Q: The target is a PCRF domain-containing protein from Sphingomonadales, possibly just one domain of it, and the binder is an 88-residue minibinder.

Target: MESRRGGPVIEQPVIIDIGYIIGGEEGHLLVHALLGMFSAYAEKTGLIHDVMERAPVFGGGLKSAKLGIYCVDGDQFASMHQGTHTLIRVPPNASPQRRHMSCAGVRVSGCNNLPLPLEMADWGEERRRYILDPYRAIIDARRGKLDIDPDIVFAGDFSGIA

Starting binder: MFTLEDAKYFLDNAKDEMEDFEELYEEIAKKLSKSVRKSEKEFMEYAKKTIDGVEKKYDSTGNASELLKEIQKAEEVLEELKEKLLSQ

This is the structural model for those sequences.
Amino acid sequence: MESRRGGPVIEQPVIIDIGYIIGGEEGHLLVHALLGMFSAYAEKTGLIHDVMERAPVFGGGLKSAKLGIYCVDGDQFASMHQGTHTLIRVPPNASPQRRHMSCAGVRVSGCNNLPLPLEMADWGEERRRYILDPYRAIIDARRGKLDIDPDIVFAGDFSGIA
Amino acid sequence: MFTLEDAKYFLDNAKDEMEDFEELYEEIAKKLSKSVRKSEKEFMEYAKKTIDGVEKKYDSTGNASELLKEIQKAEEVLEELKEKLLSQ
Repeated sequence: MESRRGGPVIEQPVIIDIGYIIGGEEGHLLVHALLGMFSAYAEKTGLIHDVMERAPVFGGGLKSAKLGIYCVDGDQFASMHQGTHTLIRVPPNASPQRRHMSCAGVRVSGCNNLPLPLEMADWGEERRRYILDPYRAIIDARRGKLDIDPDIVFAGDFSGIA
Repeated sequence: MFTLEDAKYFLDNAKDEMEDFEELYEEIAKKLSKSVRKSEKEFMEYAKKTIDGVEKKYDSTGNASELLKEIQKAEEVLEELKEKLLSQ
């Protein structure tokens, strides 16, 4: 029993692990964007969150990240977000003819010390594909194609993908 | 589920990144010693051969999952090459 606990019983956070899978520089940027997405969601909804780990990569972006969000339904969050996330866009400062595809993994759990999956298959099935070029849409594993601007979702607004 | 078309996308991206890095490296290599340039050129050739090997597998296999693993390995080699040559 810890004598310095002064607050109410604190529920365990939902742990969101985000990891690079494939796509080079764009894939490392996708990990960073997904960390920002979940952080922005927590901020917009007034939830306490903690960025527990960030693993930067030479040249920018992240190899992995870990975020804790308190007071969310873990099963619902996993159902909505767990799996692989794919980004299709023309990278900043790239030629317009160079569309890139990149992929990162998202794991939702109750445990902050699970090792990250090493294999693409161990992150799970494709959860969501974010298309920014040549048109803007989301392809969601359960809901199919949604004519939603992916930037709204990256900004932490999940209302259109619930 | 990733398709062979998805795998082609990832492969083309890796080829483009290797090509862009070769152009960058050629500009900075003029300032390196002869022995350093030889060692680094050998590593660059290894990276290129790794990507070429995946491309040959793409032409002969229908297994997108296996191709994606080979592409990941090729990307790791390219990342290691970039880090080694640009962080000096």

Where do they meet?

A: Binder helix 1 lies along target R98 to S102 and reaches target I22 to E25. Helix 3 runs past target M120, I22 and F58. All structures and binding effects here are computed, not measured. Each design is compared with the baseline, the best one so far.

Q: What does E75N do in binder helix 3?

A: The predicted effect is neutral, so the baseline stays. Glutamate hydrogen-bonds to target Y20 and the backbone of G23 and G24, while the shorter asparagine just rests against target I22. Rearranged bonds from binder Q72 may compensate.

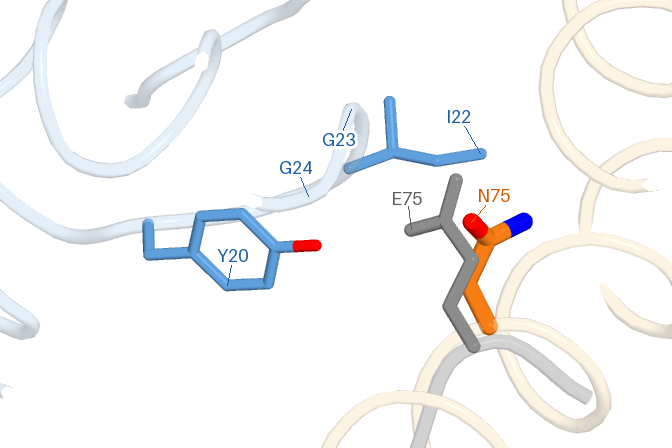
E75N near target Y20, I22, G23 and G24, with the old side chain gray, the new one orange and target residues blue. Dashes in these pictures mark polar contacts in a single prediction; some don't hold up in repeat predictions, and the text doesn't count them.

Q: And Y9M, in helix 1?

A: Its predicted effect is positive, making this the baseline. Methionine keeps tyrosine's contact with target R99 and M101 but gives up the hydrogen bond to R99. Binder N13 gains a bond to the R99 backbone, while E17 loses one to target E25. A slimmer nonpolar side chain may fit better here.

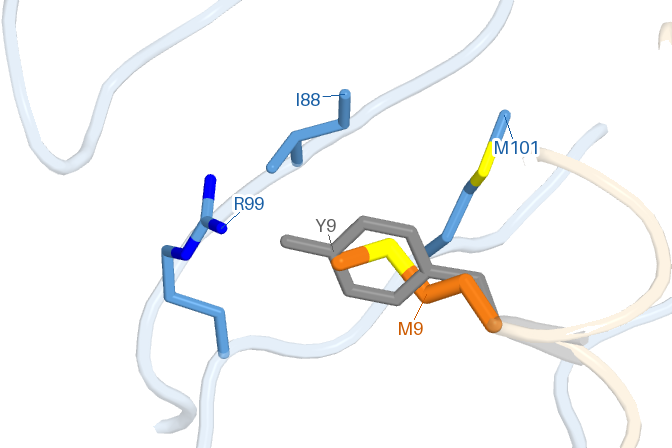
Y9M beside target I88, R99 and M101.

Q: What about M9L, F10Y and E79K together?

A: The predicted effect is negative. Leucine keeps methionine's contacts and adds target I88, but tyrosine leaves target M101 and S102 for G23, and lysine loses glutamate's hydrogen bond to target H28. The added hydroxyl may suit position 10 poorly, though no mutation is isolated.

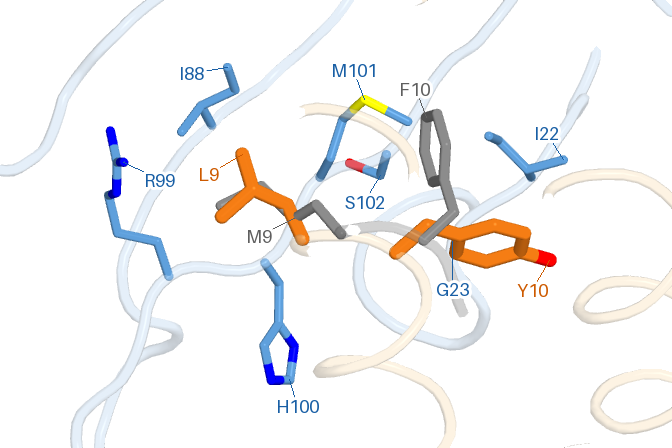
F10Y and M9L near target I22, I88, R99 and M101.

Q: How do F2M, F10Q and D16M fare?

A: They have a negative predicted effect. Position 2 keeps target M101 but loses C103 and M120. Glutamine bonds to the M101 backbone but leaves target S102, and position 16 loses its salt bridge with target R98. Lost aromatic packing, the lost charge pair, or both could be responsible.

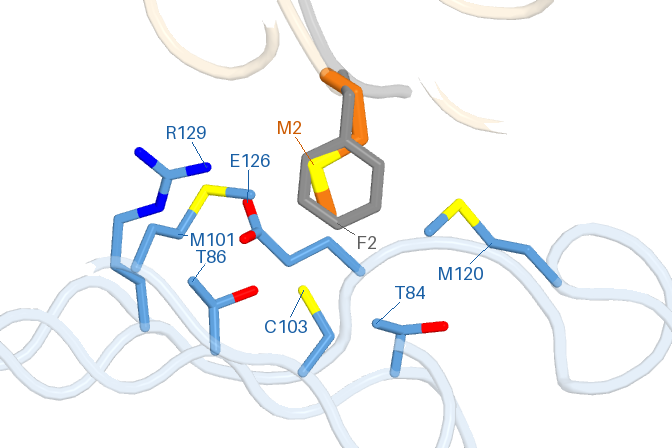
F2M with target M101, C103 and M120.

Q: Next come N13S, K48R, E75N and E83K.

A: The predicted effect is strongly positive, and all four enter the baseline. Serine keeps asparagine's contact with target H100 and its bond to the M101 backbone, dropping the one to R99. N75 retains a bond to the target G23 backbone. K83 lies against target F58, which glutamate only grazed, and position 48, in helix 2, has no steady contact either way. Lysine can pair favorably with an aromatic ring, but the credit belongs to the group; E75N alone was neutral earlier.

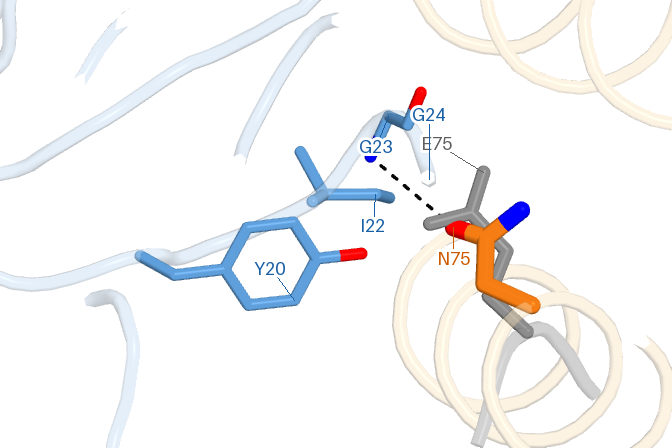
E75N beside target Y20, I22, G23 and G24.

Q: What follows from S13T, E79M and K83E?

A: A negative predicted effect. Threonine keeps serine's contacts and adds target G23. Methionine still touches target H28 but loses the hydrogen bond, and E83 trades packing against target F58 for a backbone bond and contact with V57. Binder N75 also loses its bond to G23. The cause cannot be singled out.

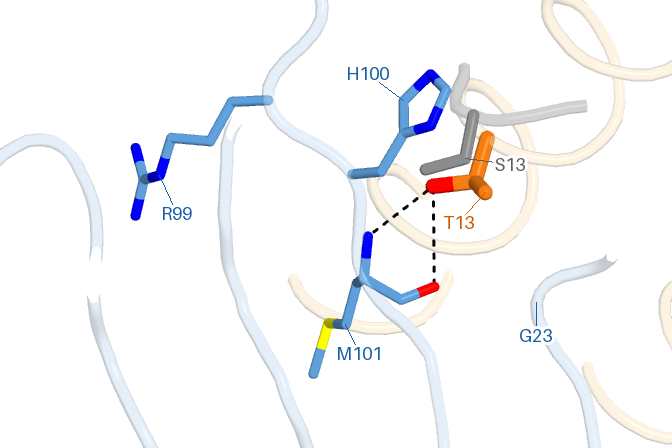
S13T near target G23, H100 and M101.

Q: And F2T, D16G, L68W and K83I?

A: Here the predicted effect is strongly negative, and the binder shifts. Position 2 leaves target M101, C103 and M120, and glycine gives up the salt bridge with target R98. W68 and I83 no longer hold target M120 and F58, respectively. Losing several anchors together plausibly explains the movement.

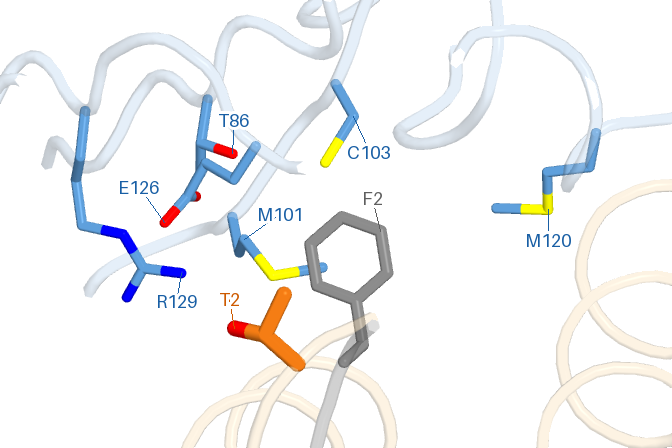
F2T near target M101, C103, M120 and R129.

Q: Does M1I, at the binder's N terminus, matter?

A: The predicted effect is negligible, and it is not kept. Methionine only brushes target E125, and isoleucine has no lasting contact, so little seems at stake.

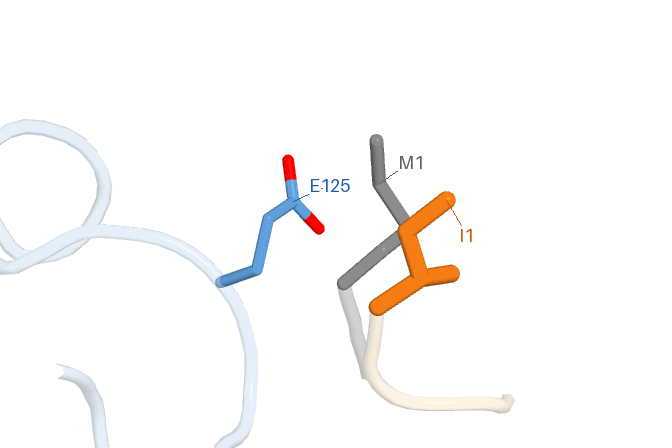
M1I near target E125.

Q: What about E17A, in helix 1?

A: For this mutation the predicted effect is negative. Glutamate sits near the like charge of target E25 but also hydrogen-bonds to its backbone, whereas alanine makes no steady contact. The bond may be worth more than the repulsion costs.

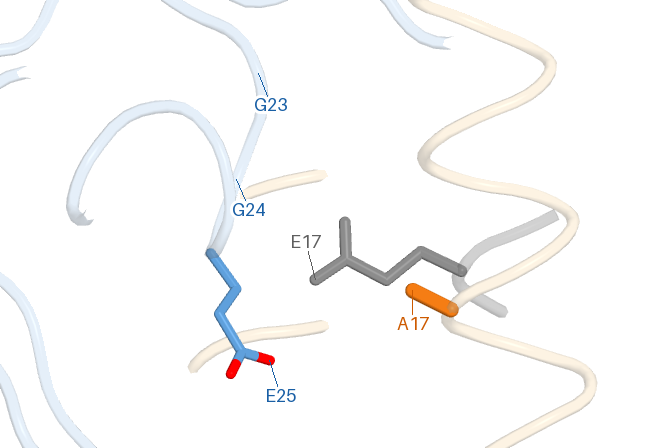
E17A beside target G23, G24 and E25.

Q: How about M1Y, F10R and N75I?

A: The predicted effect is strongly negative. The binder can no longer be placed reliably, so the new contacts are unknown. F10R puts a charge where a ring lay against target I22, M101, S102 and C103, and N75I removes the side chain that bonded to target G23. Either could cost more than the peripheral M1Y.

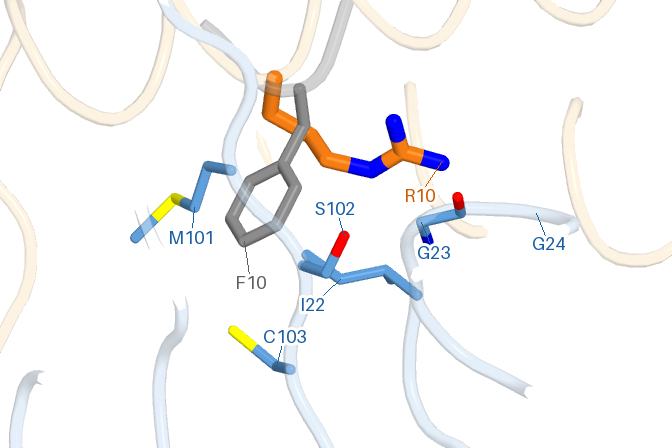
F10R with target I22, M101, S102 and C103.

Q: What happens with D16W, Q72G and E79H?

A: Together they give a positive predicted effect and become the baseline. Tryptophan trades aspartate's salt bridge for contact with both target R98 and H100. Glycine loses glutamine's bond to the target I21 backbone and most contact with I22, which binder L68 now reaches. Position 79 moves from target H28 to V57 and F58. The new ring contacts may outweigh the lost polar ones, though the shares are unknown.

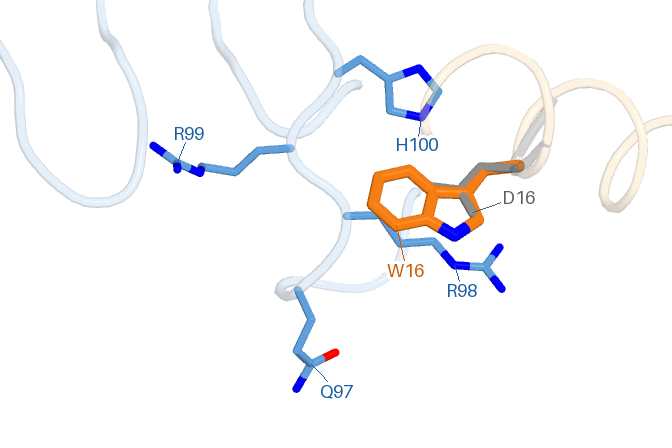
D16W beside target R98 and H100.

Q: And S87H, near the binder's C terminus?

A: The predicted effect is essentially nil, so serine stays. It rests against target F58, while histidine only skims it, suggesting that this contact contributes little.

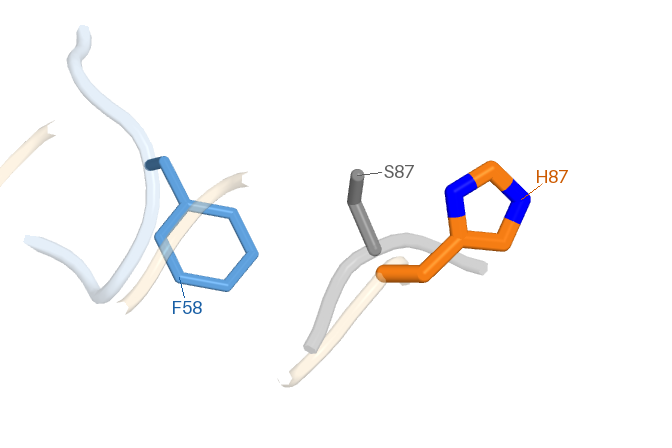
S87H next to target F58.

Q: What does S13W do?

A: It has a large negative predicted effect. Tryptophan keeps target H100 and adds P91, A94 and R98, but serine's bond to the M101 backbone disappears. Binder F10 also loses target M101, S102 and C103. The bulky ring probably props helix 1 away from the strand.

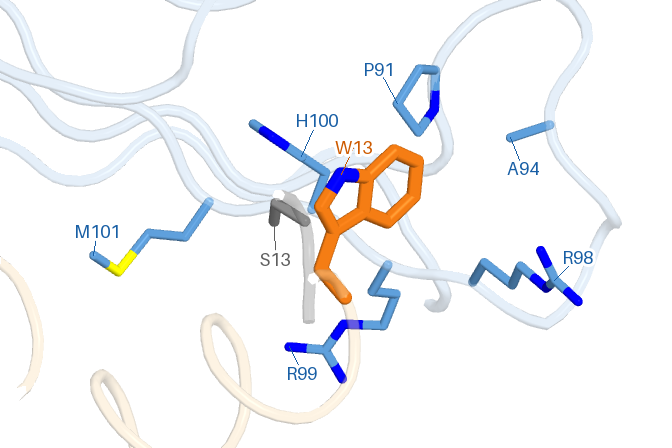
S13W among target P91, A94, R98, H100 and M101.

Q: What about S13G, E17R and E19D?

A: Their combined predicted effect is negative. Glycine loses the bond to target M101 and scarcely reaches H100. Arginine bonds to target H100 and the G23 backbone instead of E25, and the shorter D19 loses glutamate's salt bridge with target R98. Binder N75 lets go of G23 too. The new bonds apparently fail to cover the losses.

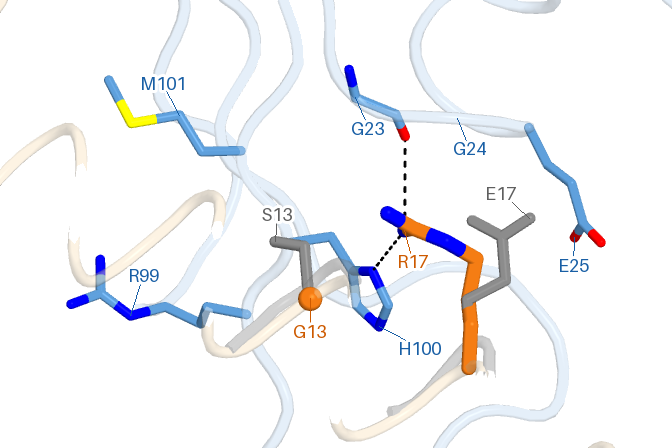
E17R and S13G near target G23, E25, H100 and M101.

Q: And S65P, in helix 3?

A: No real change is predicted, and the baseline stands. Neither residue has steady contact with the target. Proline can disrupt a helix, but it appears tolerated here.

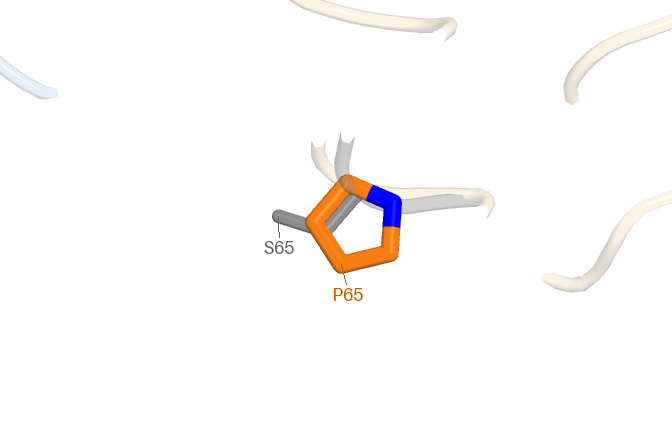
S65P, with no target residue close enough to be drawn.

Q: How does W16K fare?

A: Its predicted effect is large and negative. Tryptophan lies against target R98 and H100, while lysine only grazes S95 and R98. Binder D20 also loses its salt bridge with R98. Both removing the ring and placing a positive charge beside arginine probably hurt.

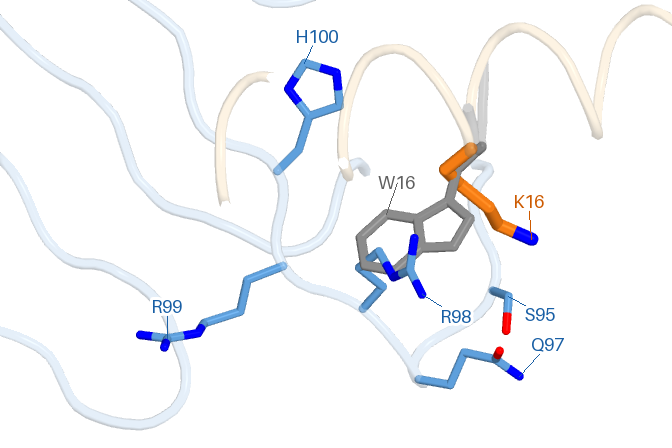
W16K near target S95, R98 and H100.

Q: What about M9I?

A: The predicted effect is about neutral, so methionine stays. Isoleucine keeps target M101 but loses I88 and R99, suggesting that those contacts are dispensable here.

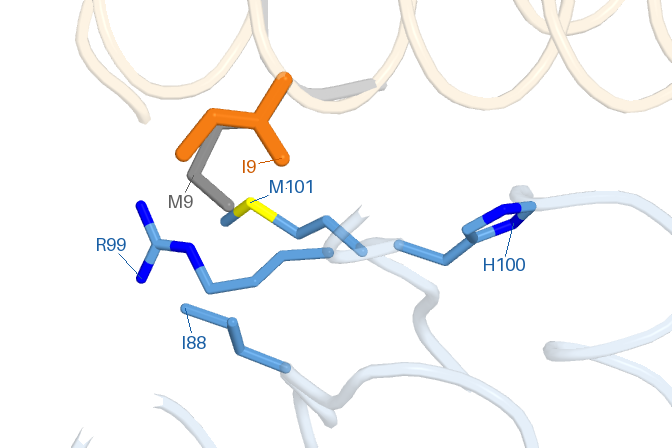
M9I beside target I88, R99 and M101.

Q: And M9F, F10Y, E19R and L86I?

A: The predicted effect is sharply negative, with no trustworthy placement from which to read contacts. Positions 9 and 10 both grow beside target M101, R19 turns a salt bridge with target R98 into possible repulsion, and L86I reshapes a contact with target F58. Any of these could contribute.

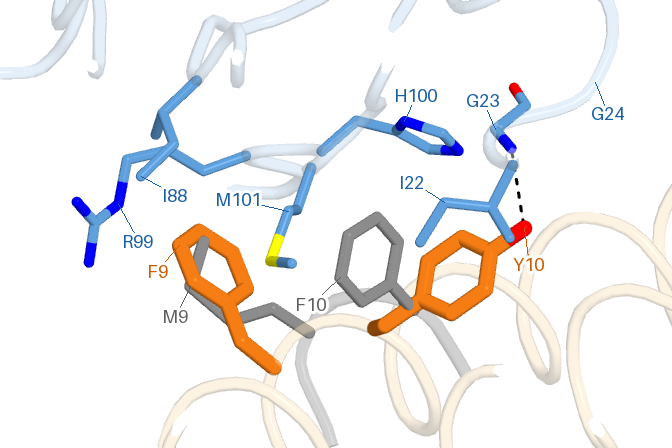
F10Y and M9F near target I22, I88, R99 and M101.

Q: Which design is best overall?

A: The one carrying Y9M, N13S, D16W, K48R, Q72G, E75N, E79H and E83K. Its predicted binding is far better than the start's, and its interface is modelled with confidence.

Final binder: MFTLEDAKMFLDSAKWEMEDFEELYEEIAKKLSKSVRKSEKEFMEYARKTIDGVEKKYDSTGNASELLKEIGKANEVLHELKKKLLSQ

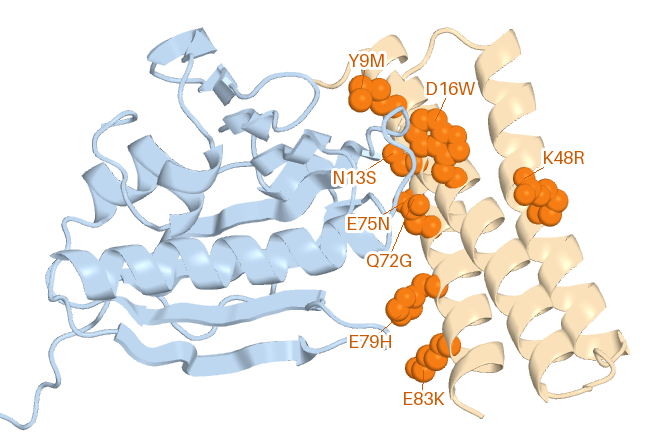
The final complex, with the target pale blue, the binder pale orange and side chains that differ from the start as orange spheres.

Q: So what does this target want from a binder?

A: The predictions favor a nonpolar core around target I22, M101, C103 and M120, supplied by binder F2, F10, L68 and I71, with methionine or isoleucine at 9. Every design replacing F2 or F10 fares worse, though always alongside other mutations. Position 13 favors a small side chain that bonds to the target M101 backbone. Tryptophan at 16 covers target R98 and H100, while acidic binder residues at 19 and 20 pair with R98, and at 6 with target R129. Binder E17 and N75 bond to the backbone of the target's G23 to E25 loop, and binder H79, K83 and L86 gather around target F58. Positions 1, 65 and 87 tolerate the substitutions tried. The clearest things to avoid are a bulky ring at 13, lysine at 16 and trimming E17 to alanine.